The target is an Archease domain-containing protein.

Target sequence: MFTLHPAVYNELMEQRFEIIGGDTGTRMRVWGNSVKDLFLNALSGVAAFLKPEILEAEKKEKPIRQKIEVKAVDLNSLLIEFLSESLTQSDIHGALFHAVSFKDFGDNFLKGTLSGFKAGEFANDIKAISDSEVDIKKNPATGMYETILVFDV

Starting minibinder sequence: QEEAEEREKIQRKAAALARLRRTIDVLIERMKKNGGKGGEEDDEEEKEIEERLKKIMERFAEAVEEFVEEVEERRRRRRRRR

This is the structural model for those sequences.
Amino acid sequence: MFTLHPAVYNELMEQRFEIIGGDTGTRMRVWGNSVKDLFLNALSGVAAFLKPEILEAEKKEKPIRQKIEVKAVDLNSLLIEFLSESLTQSDIHGALFHAVSFKDFGDNFLKGTLSGFKAGEFANDIKAISDSEVDIKKNPATGMYETILVFDV
Amino acid sequence: QEEAEEREKIQRKAAALARLRRTIDVLIERMKKNGGKGGEEDDEEEKEIEERLKKIMERFAEAVEEFVEEVEERRRRRRRRR
């Protein structure tokens, strides 16, 4: 059995989002090695908030895929529109989308395929993802991209 | 600083309304397309779309109530600060 150095093991096994509660609403800190990775982790974090036991639920439910195409004026807006459209597709199809494969990705557009499953009731609800605190920055100390997202629940 | 926080709360509630309204519009458009075609499989799909629309309409009504309450609370706070 091969064991990795503890720091490498933790990074490979740890999720790259963190739900933060508070008086002013639910926030999620999300990070990634690239902008694309941050988008993937943000979608995963939204899905985990809605239904925390995704892996177990996915085994029991019908898989579904949905094309997605989004345009925006800048990268911060693109993230908000991407997550908002993913939520909208979840509402339309009665499904939980927790993964994405991008075909095209730029600062002002993206195109890809959402992957998820037909889902029953969610543990939580997200009515909207606010654009009030989104500010994608590269953290000079870690070299990772990160932002805060605010959920209206 | 207090007014900025109030503005952010109202903006979040407005964003919720906008997203839910867009979802309703999409479901209505899909219902119109299915209702004109007919068929047995279209009947089952139409029922599913109707069920989703009903659920989203209920969530929209709730979001409207939350939005109105936030606006009224902001008006009350502004009168007390005057």

All structures and outcomes here are computed predictions, not experimental measurements.

The first design makes the substitution R22N in the binder's first helix and is predicted to bind worse than the starting sequence, which remains the parent. Arg22 forms a salt bridge with target Glu85, whereas the variant cannot be placed on the target with confidence. Asparagine is neutral and much shorter, so it probably cannot replace that pairing.

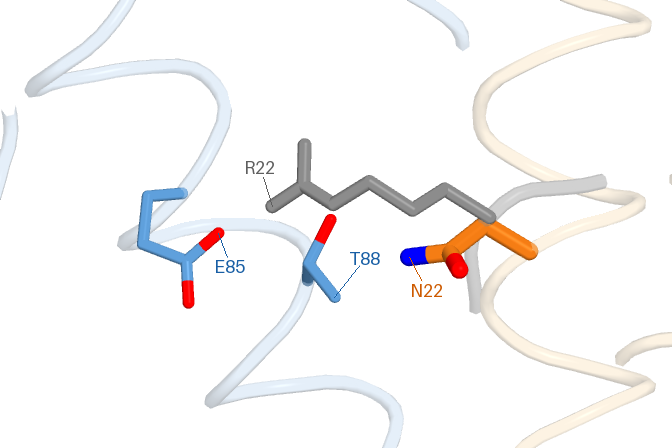
R22N beside target Glu85 and Thr88, with the old side chain gray, the new one orange and target residues blue. The close-ups each come from a single predicted structure, whose polar contacts are dashed; the description keeps to bonds found in a majority of the models.

Combining V26P, R52K and E62W gives a design that ranks far worse. In the parent, Val26 rests against target Ile92, Arg52 hydrogen-bonds to the backbone of target Asp91 and touches Gly94, and Glu62 grazes target Lys127. The variant has no reliable binding position. Proline may disrupt the first helix, but its effect cannot be separated from the two changes in the second.

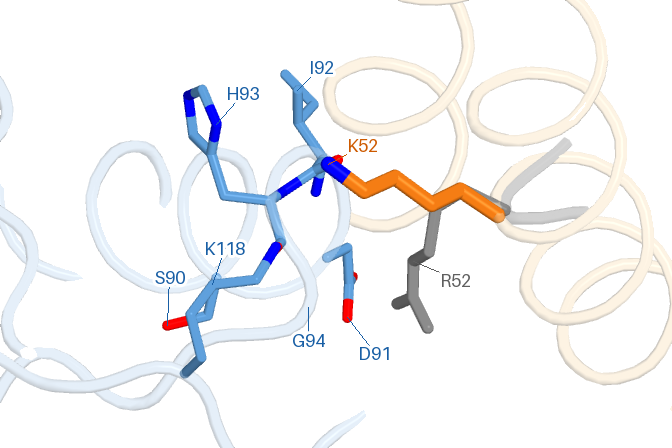
R52K near target Asp91 and Gly94, with the variant superimposed on the parent's pose.

With L20F alone, the binder is predicted to bind far better. Leu20, in the first helix, makes no lasting target contact, while Phe20 lies against target Lys127. A lysine has a long hydrocarbon stem beneath its charged tip, and the broad aromatic ring probably covers a surface that leucine misses. This design becomes the parent.

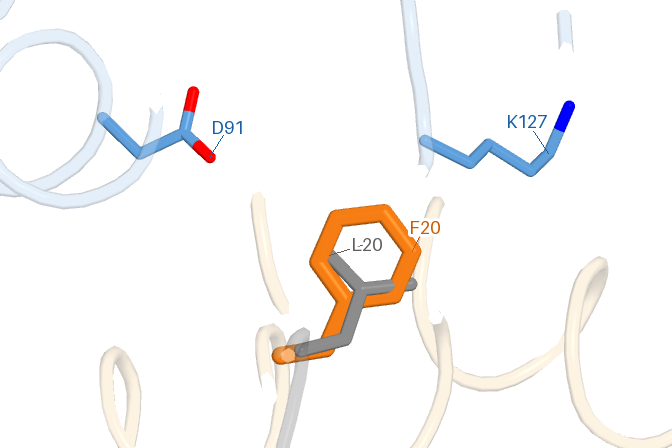
L20F with target Asp91 and Lys127.

The pair A16N and E48A is expected to hurt greatly. Binder Ala16 sits against target Lys127, but Asn16 only brushes Ala128. In the second helix, Ala48 gives up the salt bridge from Glu48 to target Lys118. Binder Glu8 also loses target Ser132, and binder Arg12 trades packing against Asp152 for a salt bridge with Asp131. Either substitution could account for the decline.

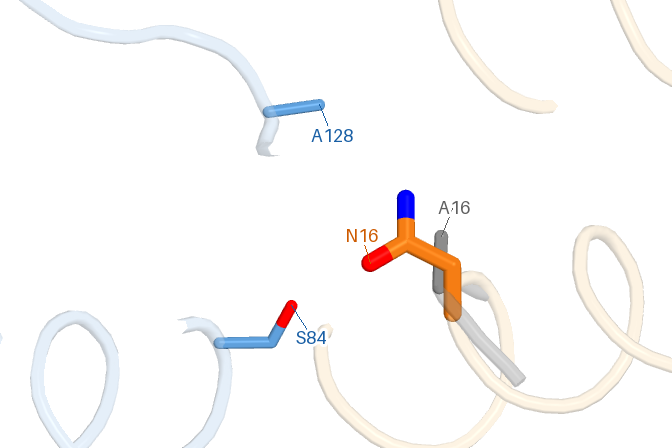
A16N near target Ser84 and Ala128, with the parent superimposed on the new pose.

A design carrying E8L and E66R ranks far worse than the parent. Binder Glu8 hydrogen-bonds to target Ser130 and Ser132, which a leucine side chain cannot do, and Leu8 hardly reaches Ser132. Binder Glu66 pairs with target Lys127, though it also lies near the like-charged Asp152; Arg66 finds no stable partner. Both the lost hydrogen bonds and the charge reversal near the lysine are plausible costs.

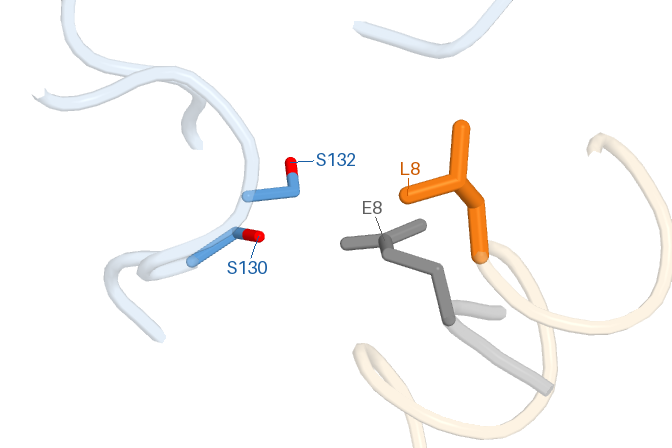
E8L beside target Ser130 and Ser132.

Together, A15L and L27F give a design predicted to bind worse. Binder Ala15 skims target Ala128, and Leu15 extends this faint contact along to Asp131. Binder Phe27 meets target Ile92, as Leu27 does. Elsewhere, binder Glu8 loses Ser132, while Arg22 gains a hydrogen bond to target Ser84 and Arg52 reaches target His93 but nears the like-charged Lys118. These mixed changes point to no single cause.

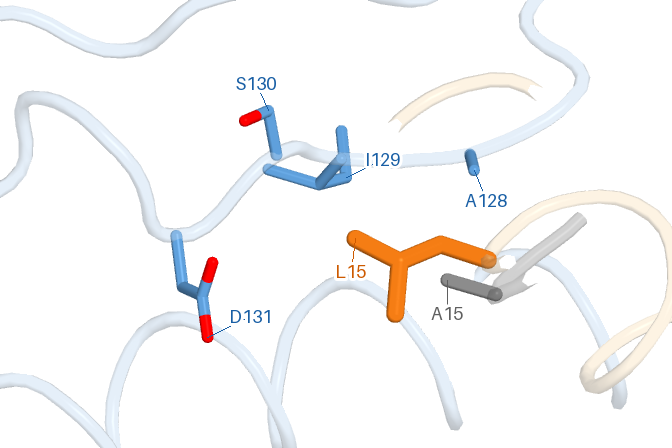
A15L along the target stretch from Ala128 to Asp131.

The combination of R12M, V26T and R52L ranks better. Met12 keeps the packing of Arg12 against target Ser130 and Asp152 without its charge, and Thr26 keeps the contact of the similarly shaped Val26 with target Ile92. In the second helix, Leu52 lies against target His93, where Arg52 met Gly94. Binder Glu8 loses its hydrogen bond to Ser132. The contacts do not clearly explain the gain, and all three substitutions pass into the new parent.

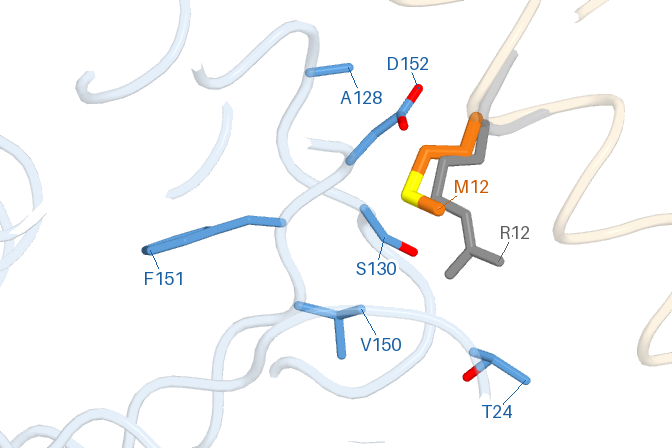
R12M with nearby target residues, including Ser130 and Asp152.

Adding T23V and E66N is expected to help. Binder Thr23 touches target Asp91, while Val23 also reaches Thr88 and Ile92, suggesting that a methyl suits this helical surface better than a hydroxyl. Asn66 gives up the salt bridge to target Lys127 but removes a negative charge near target Asp152. Binder Ala63 now meets Lys127, while binder Arg19 and Arg30 lose packing against Leu87 and Ile92, respectively. Neither substitution can take sole credit, and both are carried forward.

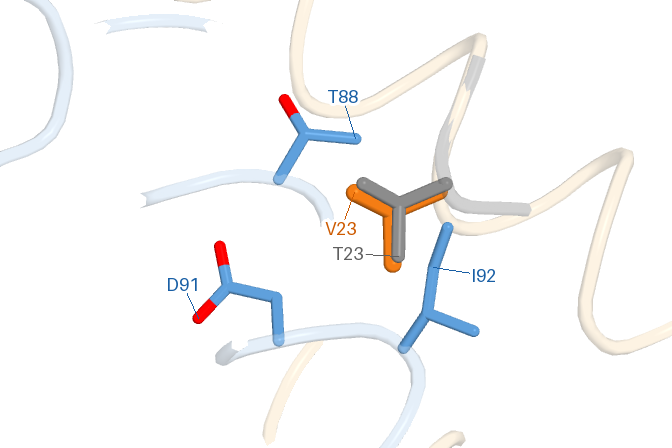
T23V against target Thr88, Asp91 and Ile92.

The design with L27F, L52Y and K55R ranks far worse than this parent. Before the change, Leu27 contacts target Ile92, Leu52 lightly touches the target from Asp91 to Gly94, and Lys55 hydrogen-bonds to the backbone of target Gly120. Afterward the binder's placement is too uncertain to assign contacts. All three side chains grow, so crowding is a possible reason.

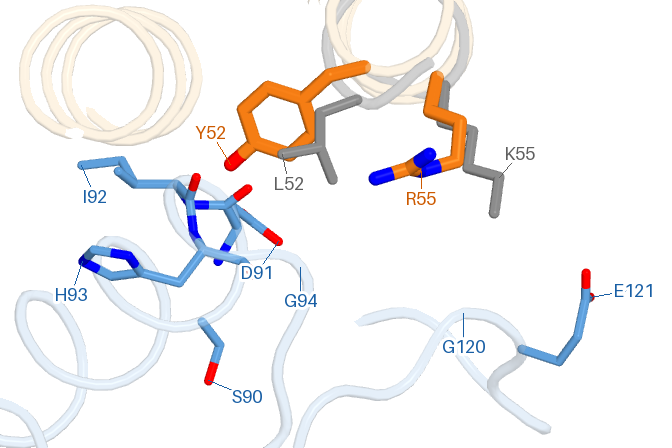
L52Y and K55R near target His93, Gly94 and Gly120, with the variant superimposed on the parent's pose.

With K13Y and F20W, the binder is predicted to bind far worse. Tyr13 loses the salt bridge from Lys13 to target Asp152 and makes no steady contact instead. Trp20 still lies against target Lys127, but binder Glu62 loses its packing and salbridge-forming contact with that lysine, perhaps because the larger ring disturbs it. Binder Glu8 also leaves Ser132. New contacts from binder Met12 to Ala128 and Arg19 to Thr88 apparently do not compensate.

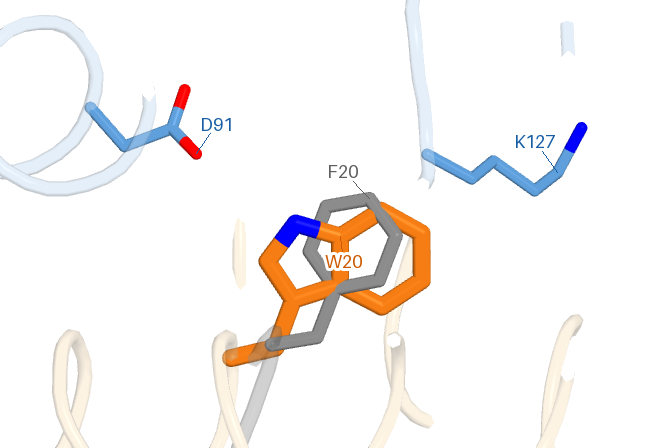
F20W with target Asp91 and Lys127.

Two methionine substitutions, A16M and E62M, are together expected to hurt greatly. Met16 keeps the contact of Ala16 with target Lys127 and adds Ala128. Met62 removes a like charge near target Asp125 but loses the packing and salt bridge of Glu62 with Lys127. Binder Ala63 also leaves that lysine, and binder Arg19 gains Thr88 while losing its hydrogen bond to the Ile126 backbone. Bulk at position 16, the missing acid at 62, or both may unsettle the fit around this target segment.

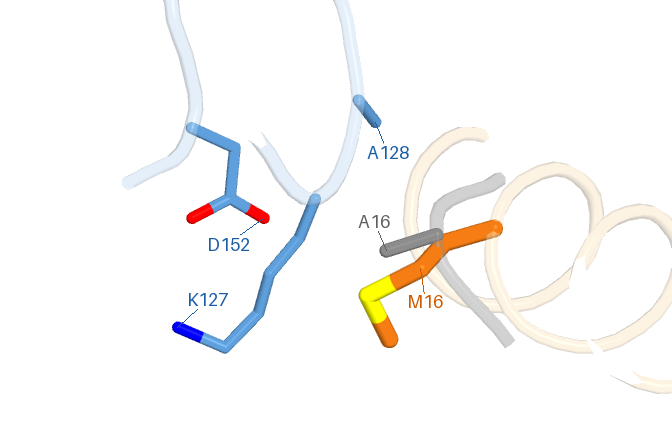
A16M near target Lys127, Ala128 and Asp152.

On its own, A15R ranks about the same as the parent and is not kept. Where Ala15 only grazes target Ala128, Arg15 forms salt bridges with target Glu81 and Asp131, lies against Asp131 and hydrogen-bonds to the Ile129 backbone. The cost of ordering a flexible side chain and stripping water from charged groups may cancel the benefit of these contacts.

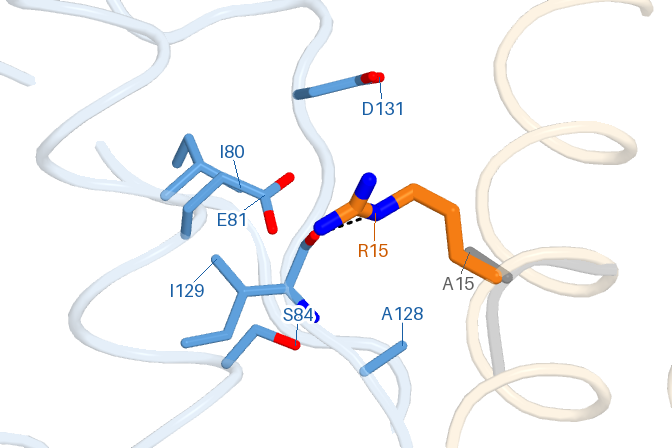
A15R with target Glu81, Ile129 and Asp131.

The V23L design is predicted to bind far worse. Leu23 still meets target Asp91 and Ile92 but loses the contact Val23 makes with Thr88. Its binder neighbors suffer too: Arg22 loses its salt bridge to target Glu85, Leu27 comes off Ile92 and, farther away, Glu8 leaves target Ser132. Since both side chains are hydrophobic, shape is the likely issue, with the longer leucine keeping the helices from seating closely.

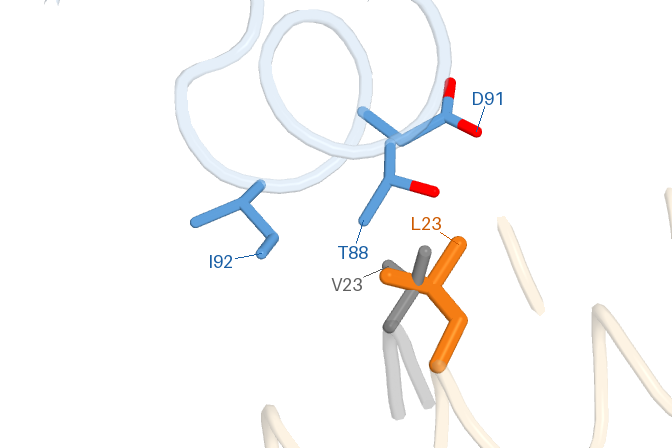
V23L against target Thr88, Asp91 and Ile92.

Pairing E8I with A15R leaves predicted binding essentially unchanged, and the parent stays. Ile8 touches target Ser132 as Glu8 does, and Arg15 again pairs with target Glu81 and Asp131 and bonds to the Ile129 backbone. Since A15R alone is also neutral, position 8 does not seem to need its charge in this background.

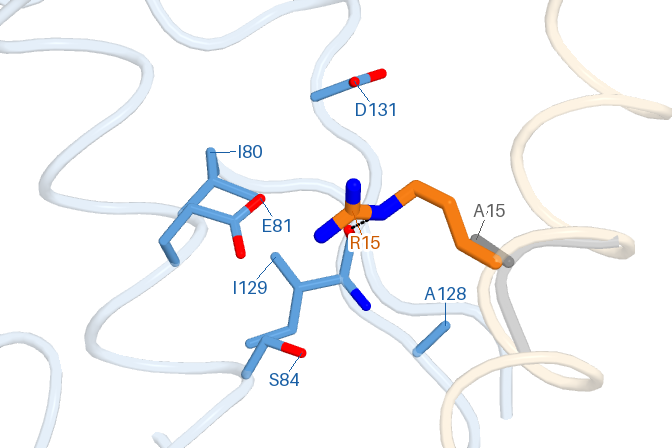
A15R in the design with E8I, near target Glu81, Ile129 and Asp131.

The substitution R22K is expected to make little difference and is not adopted. Lys22 preserves the salt bridge to target Glu85 and adds contact with Thr88. Set beside R22N, this suggests that the position needs a long, positively charged side chain, and that either arginine or lysine will serve.

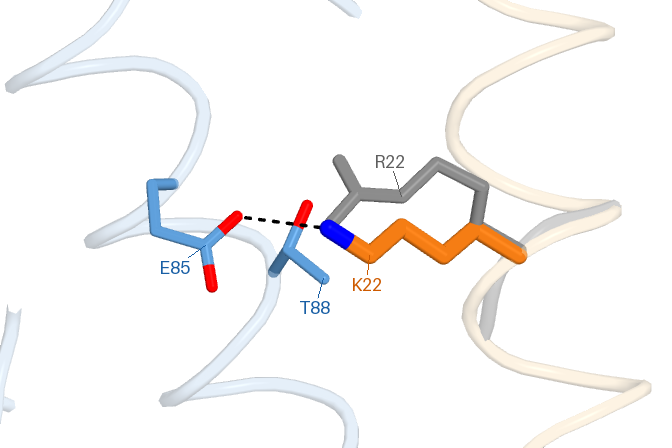
R22K beside target Glu85 and Thr88.

One helical turn away, R19K ranks far worse. Like Arg19, Lys19 forms a salt bridge with target Asp91 and hydrogen-bonds to the backbone of target Ile126 and Lys127. The only evident loss is the bond from binder Lys55 to the Gly120 backbone, so the contacts hardly explain the size of the drop. Arginine's flat guanidinium group may join these partners with better geometry than a single amino group can.

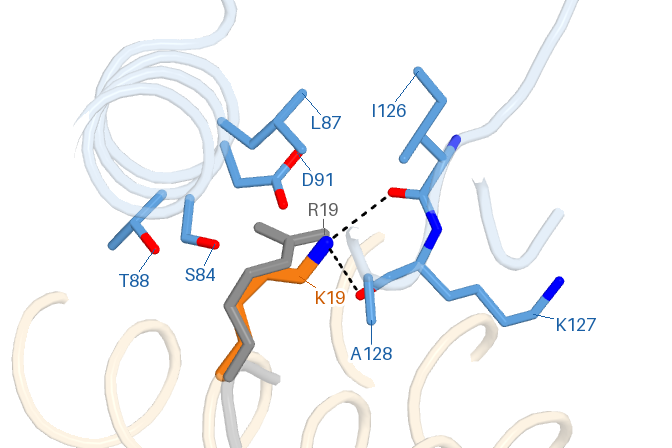
R19K among target residues including Asp91, Ile126 and Lys127.

A design with Q11R and A15R ranks level with the parent, which is retained. Binder Gln11 has no regular partner, whereas Arg11 forms a salt bridge with target Asp131, and Arg15 repeats its contacts with target Glu81, Ile129 and Asp131. Binder Glu8 gains a hydrogen bond to Ser132 but sits near the like-charged Asp131. More charge pairing at this patch appears to bring no net gain.

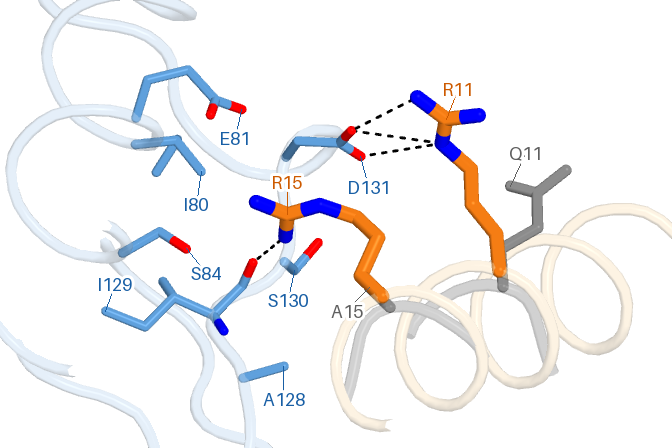
A15R and Q11R near target Glu81, Ile129 and Asp131.

With K9I and A15R, the binder is predicted to bind about as well as the parent, and neither substitution is kept. Position 9 makes no consistent target contact as lysine or isoleucine, which probably explains its tolerance. Arg15 once more reaches target Glu81, Asp131 and the Ile129 backbone without improving the ranking.

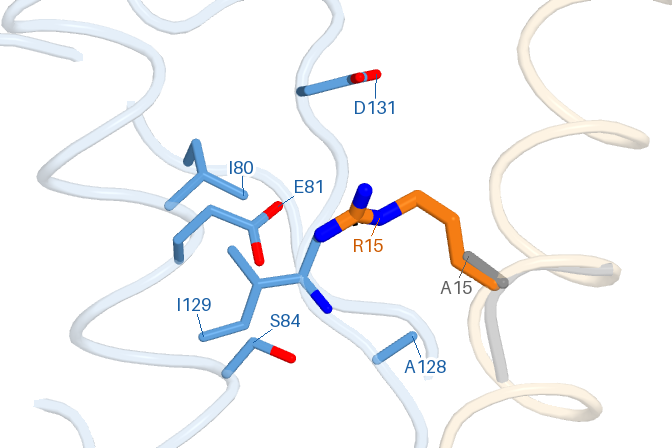
A15R in the design with K9I, near target Glu81, Ile129 and Asp131.

The best design overall carries R12M, L20F, T23V, V26T, R52L and E66N. It is predicted to bind far better than the starting minibinder, and its interface is modeled with confidence.

Final sequence: QEEAEEREKIQMKAAALARFRRVIDTLIERMKKNGGKGGEEDDEEEKEIEELLKKIMERFAEAVENFVEEVEERRRRRRRRR

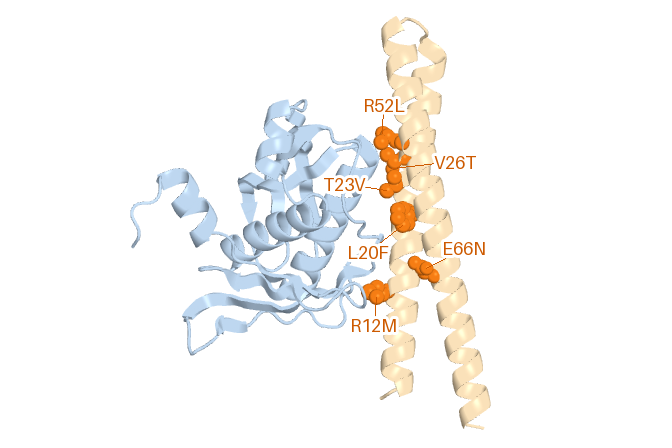
The final complex, with the target pale blue, the binder pale orange and side chains that differ from the start as orange spheres.

The predictions favor a binder that fits closely against both the target helix around Asp91 and the strand at Lys127. Binder position 19 links the two and favors arginine over lysine. Phenylalanine at 20 covers target Lys127 and gives the only gain traced to a single substitution, with binder Ala16, Glu62 and Ala63 surrounding the same lysine. A compact valine at 23 suits target Thr88, Asp91 and Ile92, while binder Thr26 and Leu27 also cover Ile92.

Around this core, the predictions favor arginine or lysine at 22, opposite target Glu85. The best design also keeps salt bridges from binder Lys13 to target Asp152, Glu48 to Lys118, and Arg59 to Asp91 and Asp125, though none is tested alone. Extra arginines at 11 and 15 add contacts without a predicted benefit. The clearest substitutions to avoid are lysine at 19, asparagine at 22 and leucine at 23. Proline at 26, larger side chains at 16, 20 or 27, and loss of charge at 13, 48 or 62 also appear unfavorable, although that evidence comes only from combined substitutions.